# Fitting a nanobody to an EVE domain

The target, an EVE domain-containing protein from Actinoplanes, poses a problem of mixed chemistry. The site combines strands bearing aromatic, aliphatic and charged side chains with glycine-rich loops that offer mostly backbone. A binder must cover the nonpolar parts while compensating the polar groups for any water it displaces.

Target sequence: MAHWLFQHNPARGHCGDGDWTIRRYRDRIAAGDEVALWHSGPAGGVVAMGAIVSDPHEIPGGTAVGLRFDRWHGISRAELRFDTRFRDALILRMPAGGNPFPLEPGHWRALAERL

Starting nanobody (VHH): QVQLVESGGGLVQAGGSLRLSCAASGRTSSVPLMGWFRQAQGKEREFVATITRAFGTTYYTNSVKGRFTISRDDATNTVYLQMNSLKPEDTAIYYCAATRRWPGPTEDKAEKYDYWGQGTQVTVSS

The predicted pose of the binder on its target:
Amino acid sequence: MAHWLFQHNPARGHCGDGDWTIRRYRDRIAAGDEVALWHSGPAGGVVAMGAIVSDPHEIPGGTAVGLRFDRWHGISRAELRFDTRFRDALILRMPAGGNPFPLEPGHWRALAERL
Amino acid sequence: QVQLVESGGGLVQAGGSLRLSCAASGRTSSVPLMGWFRQAQGKEREFVATITRAFGTTYYTNSVKGRFTISRDDATNTVYLQMNSLKPEDTAIYYCAATRRWPGPTEDKAEKYDYWGQGTQVTVSS
């Protein structure tokens, strides 16, 4: 079971359950993996957690996986930047990357323990 | 399934204050956004305010900015609407609403909300 983070700019409209395009890691990401949702912008941070509910598949916008979020809970970027288990996560070091961002088990534990 | 129950309505003179409560139960962690709508006699239901679950970000319709404050207590799964400087035009049935989707940072359309309370009457006398 792998752990992933998807970034979204909440000012750009709807983002929730459903198909999300992926730009990389199509050979690794799979149904049953766990996912966190990251909002960019002034209210940045983790805003939800959930699961990947499909394997990679093609949609009109490219390769996608299905996501389902059922745990809406805020963990601020500012808080996570000071957590020694999370501060080296790619979303903090290289936020310009495309979705998805892999999370190491330690990154995921930092999020999950705050639920 | 989320259930919403409003309370705190009543009769108040213009210039007065009321605090509405919306107690949520069920799968409350699955809803990213809650808010208040109101419906005056003979009018369509209109947006009042929203608050996000993650960070408590708020948005208000223009006619209530500076007078109304929406807030949330996560421990009790309750959303509040503090209404100050009330005017007769604030008279309406006030409804709590919630959605399972993230429709955007400021969702002001009633059709996008999945769950509704029964409503609580607010009457502001002149």

All structures and changes in binding described here come from computation, not measurement. Residues are numbered sequentially along each chain, without an antibody numbering scheme. Every edit is to the nanobody, and each variant is compared with its parent, the best design so far.

## 1. Serine 29 to threonine

Ser29, in the binding loop CDR1, shares a backbone-to-backbone hydrogen bond with target Trp72. With threonine here, the variant is predicted to bind better and becomes the parent. The bond persists and no new contact appears, so the contacts do not explain the gain.

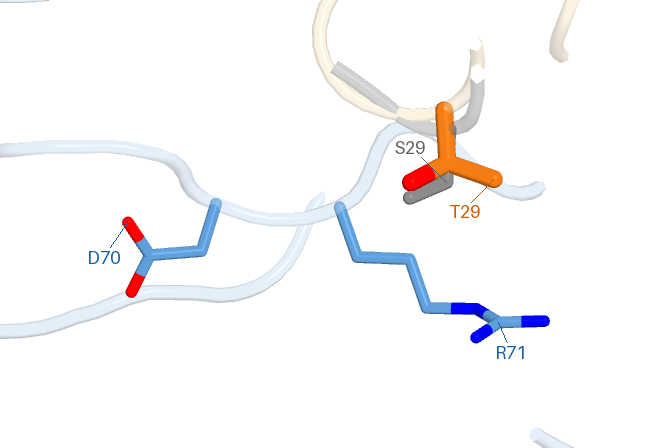
Serine 29 to threonine, with the old side chain in gray, the new one in orange and target Asp70 and Arg71 in blue. Throughout, dashed lines are the polar contacts of just the one model drawn; the text counts only contacts that most of the models share.

## 2. Threonine 29 to valine, arginine 53 to lysine

Thr29 bonds to the backbone of target Trp72, and Arg53 in CDR2 rests against the same residue. Predicted affinity falls. Both contacts survive, so the cost may lie in losing the threonine hydroxyl or arginine's flat guanidinium group, but the edits cannot be separated.

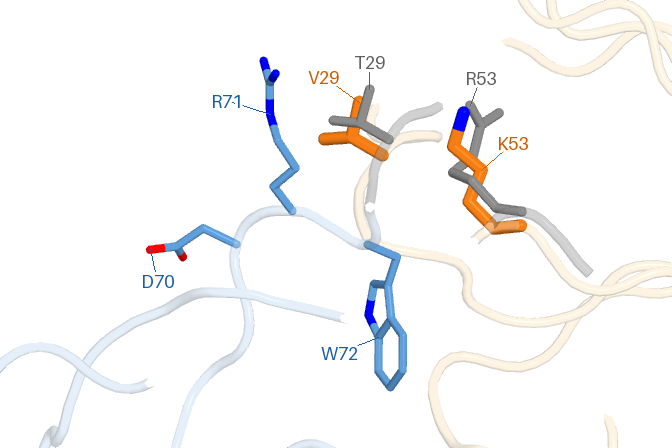
Threonine 29 to valine and arginine 53 to lysine, with target Asp70, Arg71 and Trp72.

## 3. Threonine 29 to aspartate, arginine 101 to isoleucine

Thr29 holds its bond to target Trp72, while Arg101 in CDR3 grazes the target from His14 to Asp17. The pair is predicted to be harmless but brings no clear gain, and the parent stays. Asp29 keeps the backbone bond and adds a salt bridge to target Arg71, and Ile101 lies against target His14. The cost of dehydrating the charges, or of losing the arginine, may offset these additions.

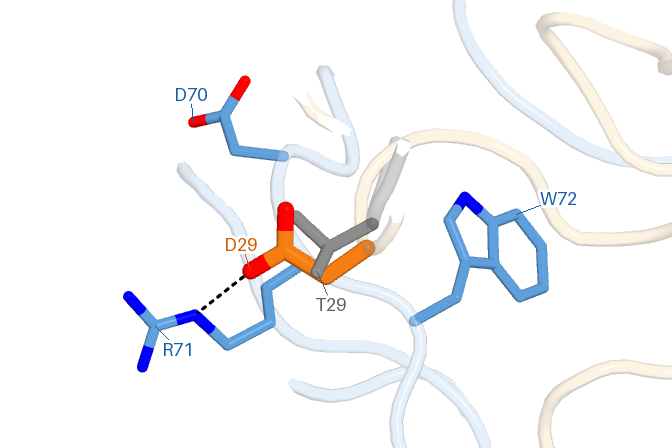
Threonine 29 to aspartate, with target Asp70, Arg71 and Trp72.

## 4. Valine 31 to methionine, proline 32 to tryptophan

In CDR1, Val31 brushes target Trp72 and Pro32 sits against it. The variant is predicted to bind far worse, and no reliable complex emerges. A bulky indole may not fit where the compact proline ring lies, although either edit could be responsible.

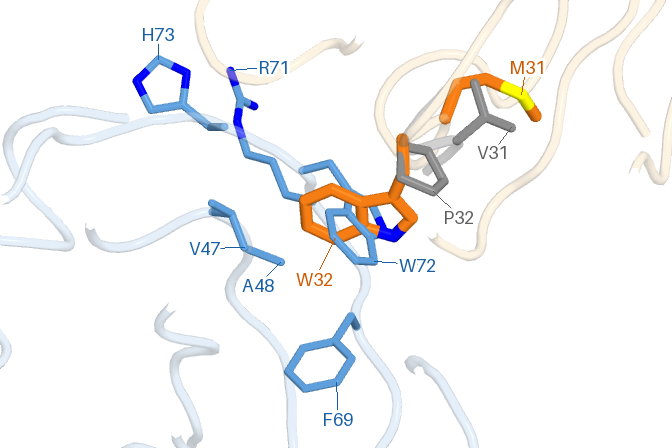
Valine 31 to methionine and proline 32 to tryptophan, laid onto the parent's pose near target Val47, Phe69 and Trp72.

## 5. Alanine 54 to aspartate

Ala54 in CDR2 nestles against target Val47. Predicted affinity falls steeply with aspartate, and the binding mode becomes uncertain. A carboxylate beside valine would probably lose water without gaining a polar partner.

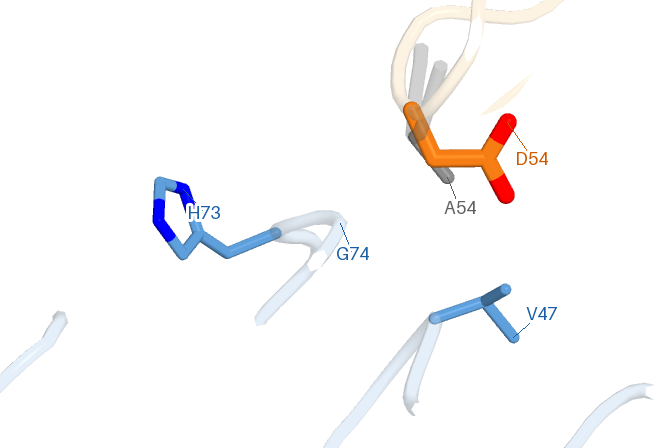
Alanine 54 to aspartate, with target Val47, His73 and Gly74.

## 6. Arginine 100 to phenylalanine, glycine 104 to aspartate

In CDR3, Arg100 has no consistent partner, and Gly104 skims target Pro10 and Gly13. Together the edits are predicted to be very harmful, leaving no dependable placement. Glycine may permit a close approach or a backbone turn that aspartate cannot, but the phenylalanine may also contribute.

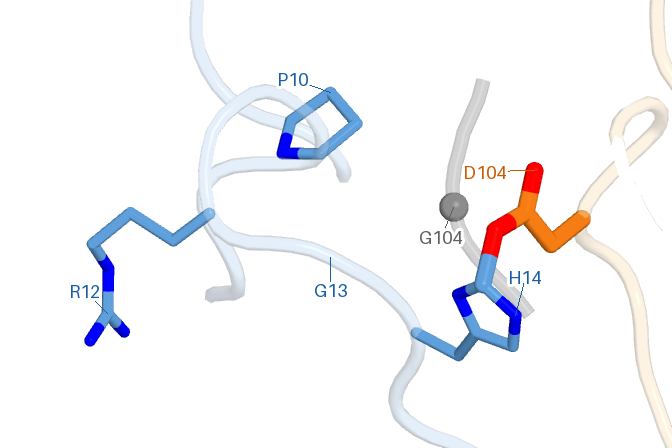
Glycine 104 to aspartate, with target Pro10, Arg12, Gly13 and His14.

## 7. Alanine 54 to tryptophan

This edit replaces the methyl group beside target Val47 with a large aromatic ring system. The variant is predicted to bind much worse and has no well-defined orientation. Since both aspartate and a largely nonpolar side chain fare badly, space at this position is probably tight.

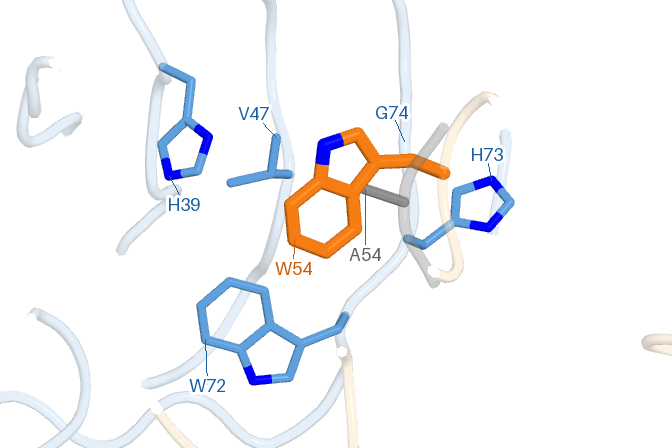
Alanine 54 to tryptophan, laid onto the parent's pose near target His39, Val47, Trp72 and His73.

## 8. Alanine 54 to glycine, tryptophan 102 to tyrosine

Ala54 touches target Val47. Trp102 in CDR3 lies against target Pro10, Cys15 and His39, and its backbone bonds to that of Cys15. Predicted affinity falls sharply, and the modelled complex is too uncertain to interpret. Both edits remove nonpolar surface and may leave gaps, though their shares of the loss are unknown.

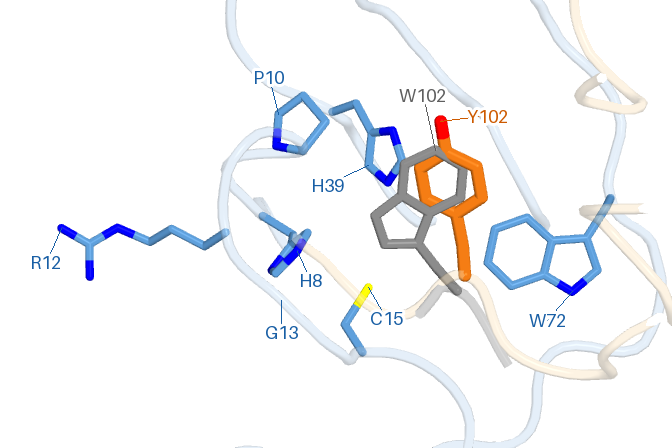
Tryptophan 102 to tyrosine, laid onto the parent's pose near target Pro10, Cys15, His39 and Trp72.

## 9. Proline 103 to arginine

Pro103 in CDR3 makes glancing contact with target Gly13 and His14. The edit is predicted to be harmful. Arg103 leans on target His14, while binder Pro105 loses a contact with target Ala11. The new contact may be worth less than the stiffness proline gives the loop beside binder Trp102.

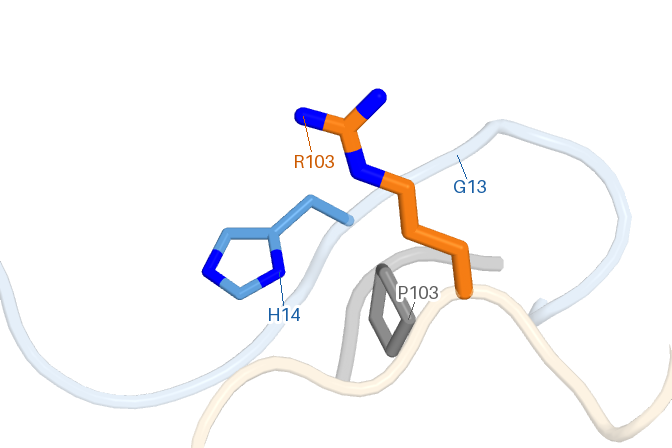
Proline 103 to arginine, with target Gly13 and His14.

## 10. Threonine 29 to isoleucine

Thr29, bonded through its backbone to target Trp72, exchanges its hydroxyl for an ethyl group. Predicted affinity falls a long way, and the nanobody cannot be placed with confidence. Both residues branch next to the backbone, so a larger, wholly nonpolar branch may be hard to accommodate beside that bond.

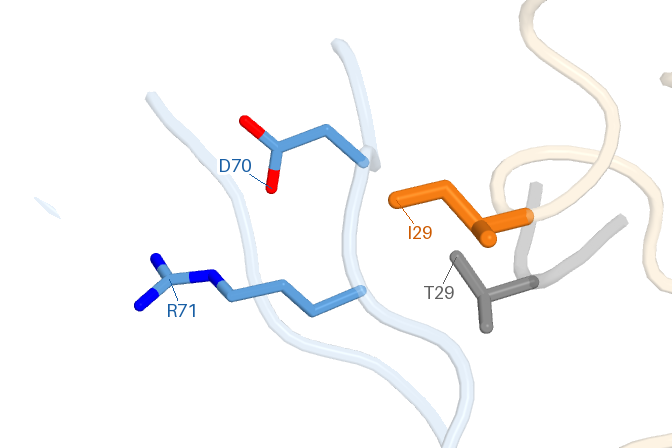
Threonine 29 to isoleucine, with target Asp70 and Arg71.

## 11. Phenylalanine 55 to methionine

Phe55 in CDR2 spreads across target Gly44, Val47, Gly74, Ile75 and Ser76. With methionine, the nanobody is predicted to bind far worse, and its contacts are unresolved. Glycines leave flat stretches of backbone accessible, which a rigid ring probably covers better than a narrow, flexible chain.

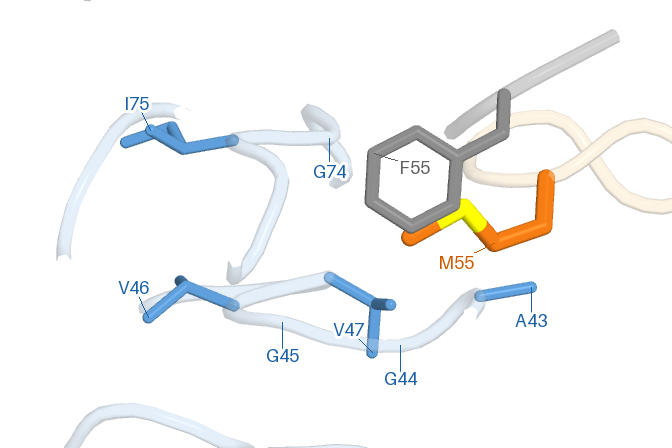
Phenylalanine 55 to methionine, with target Gly44, Val47, Gly74 and Ile75.

## 12. Threonine 29 to tyrosine

The backbone partner of target Trp72 keeps a hydroxyl here, but carries it on an aromatic ring. The variant is predicted to bind worse and yields no trustworthy geometry. The ring may be too broad and rigid for the space beside target Asp70 and Arg71.

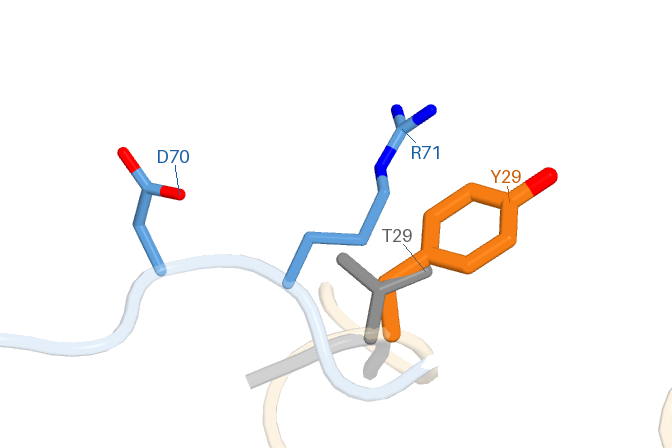
Threonine 29 to tyrosine, with target Asp70 and Arg71.

## 13. Serine 30 to phenylalanine

Ser30 in CDR1 lightly contacts target Asp70 and Trp72. Predicted affinity falls, and the arrangement of the two proteins is left in doubt. A small polar residue may be what lets this loop approach the target strand.

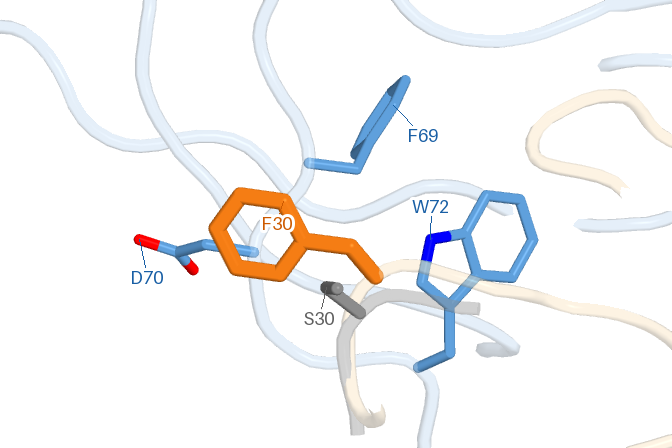
Serine 30 to phenylalanine, with target Phe69, Asp70 and Trp72.

## 14. Threonine 57 to isoleucine, lysine 112 to glutamate

Neither Thr57 in CDR2 nor Lys112 in CDR3 has a lasting contact with the target. Predicted affinity rises, and both edits are carried forward. Glu112 forms a hydrogen bond with target His14, Ile57 remains unengaged, and binder Pro105 leaves target Ala11. A carboxylate suits a histidine donor and may explain the gain, but an indirect effect of Ile57 cannot be excluded.

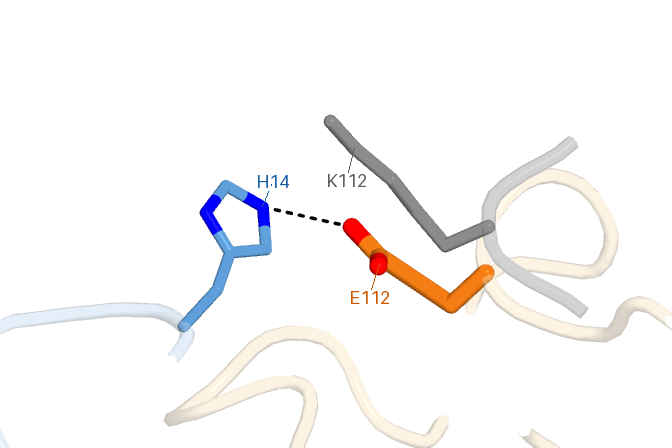
Lysine 112 to glutamate, with target His14.

## 15. Proline 105 to isoleucine

In the new parent, Pro105 of CDR3 rests on target Gly13. The edit is predicted to be harmful. Ile105 meets target Ala11 instead, and, as at position 103, removing proline may loosen a useful loop shape.

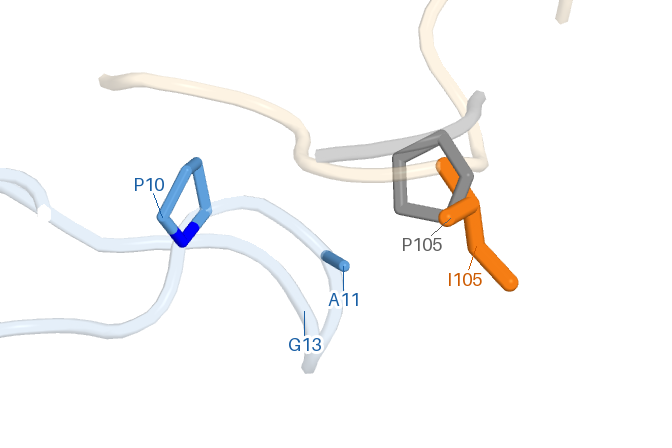
Proline 105 to isoleucine, with target Pro10, Ala11 and Gly13.

## 16. Proline 32 to tyrosine, glycine 104 to valine

Pro32 sits against target Trp72, and Gly104 just reaches target Pro10, Gly13 and His14. The variant is predicted to bind much worse, with no convincing bound structure. This echoes variants 4 and 6 and suggests crowding or distorted loops, although none of the three isolates either position.

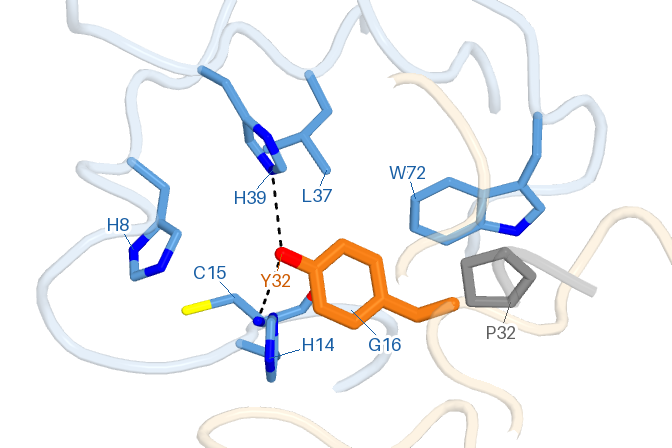
Proline 32 to tyrosine, with target Cys15, Leu37, His39 and Trp72.

## 17. Threonine 29 to methionine, leucine 33 to methionine

In this parent, Thr29 touches target Arg71 and bonds to the backbones of target Asp70 and Trp72. Leu33, also in CDR1, has no regular partner. The pair is predicted to be helpful, and the variant becomes the parent. Met29 loses the Asp70 bond but keeps the other contacts, while Met33 stays off the interface, so new contacts do not account for the gain. An unbranched, flexible chain may fit along Arg71 where isoleucine and tyrosine cannot, or Met33 may adjust the loop from within.

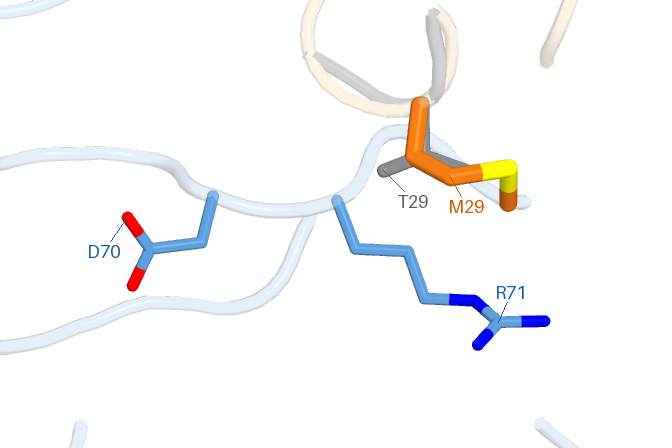
Threonine 29 to methionine, with target Asp70 and Arg71.

## 18. Serine 30 to leucine

Ser30 now makes a backbone hydrogen bond to target Trp72. With leucine, predicted affinity falls greatly, and the parent stands. Leu30 presses against target Asp70 and the bond disappears. Elsewhere, binder Phe55 gains contact with target Gly44 and binder Arg100 forms a salt bridge with target Asp17, without making up the loss. As with phenylalanine, nonpolar bulk probably displaces the loop.

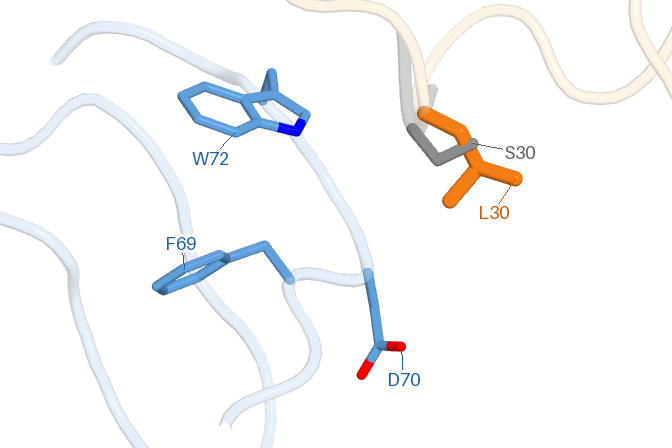
Serine 30 to leucine, with target Phe69, Asp70 and Trp72.

## The resulting design

Variant 17 is the best overall. It is predicted to bind far better than the starting nanobody, with a confidently modelled interface. Its net edits are serine 29 to methionine, leucine 33 to methionine, threonine 57 to isoleucine and lysine 112 to glutamate.

Final sequence: QVQLVESGGGLVQAGGSLRLSCAASGRTMSVPMMGWFRQAQGKEREFVATITRAFGITYYTNSVKGRFTISRDDATNTVYLQMNSLKPEDTAIYYCAATRRWPGPTEDKAEEYDYWGQGTQVTVSS

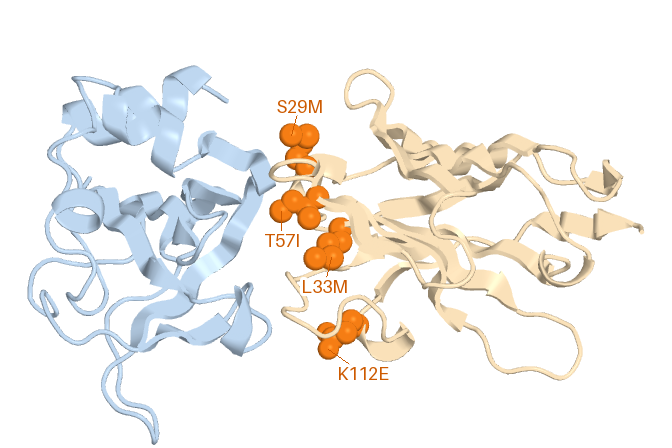
The final complex, with the target in pale blue, the nanobody in pale orange and side chains that differ from the start as orange spheres.

## What this target wants from a binder

The predictions favor a close fit around target Trp72. Binder Met29 and Ser30 make backbone hydrogen bonds to it, and binder Pro32 and Arg53 lie against it. Alongside, Met29 touches target Arg71 and binder Arg27 forms a salt bridge with target Asp70. Position 29 accepts threonine or methionine more readily than isoleucine or tyrosine, while position 30 prefers small, polar serine.

Near target Val47, they favor a small nonpolar side chain at binder position 54 and an aromatic ring at 55. In CDR3, Trp102 bonds to the backbone of target Cys15 and contacts target His39 and Trp72. Binder Arg101 bonds to target His14 in the final model, where the Glu112 bond no longer appears.

The edits to avoid, by these predictions, are those that add bulk at binder positions 30 or 54, put a negative charge beside target Val47, remove the ring of Phe55 or replace the prolines of CDR3. Pro32, Trp102 and Gly104 also seem best kept, though that evidence comes only from paired edits.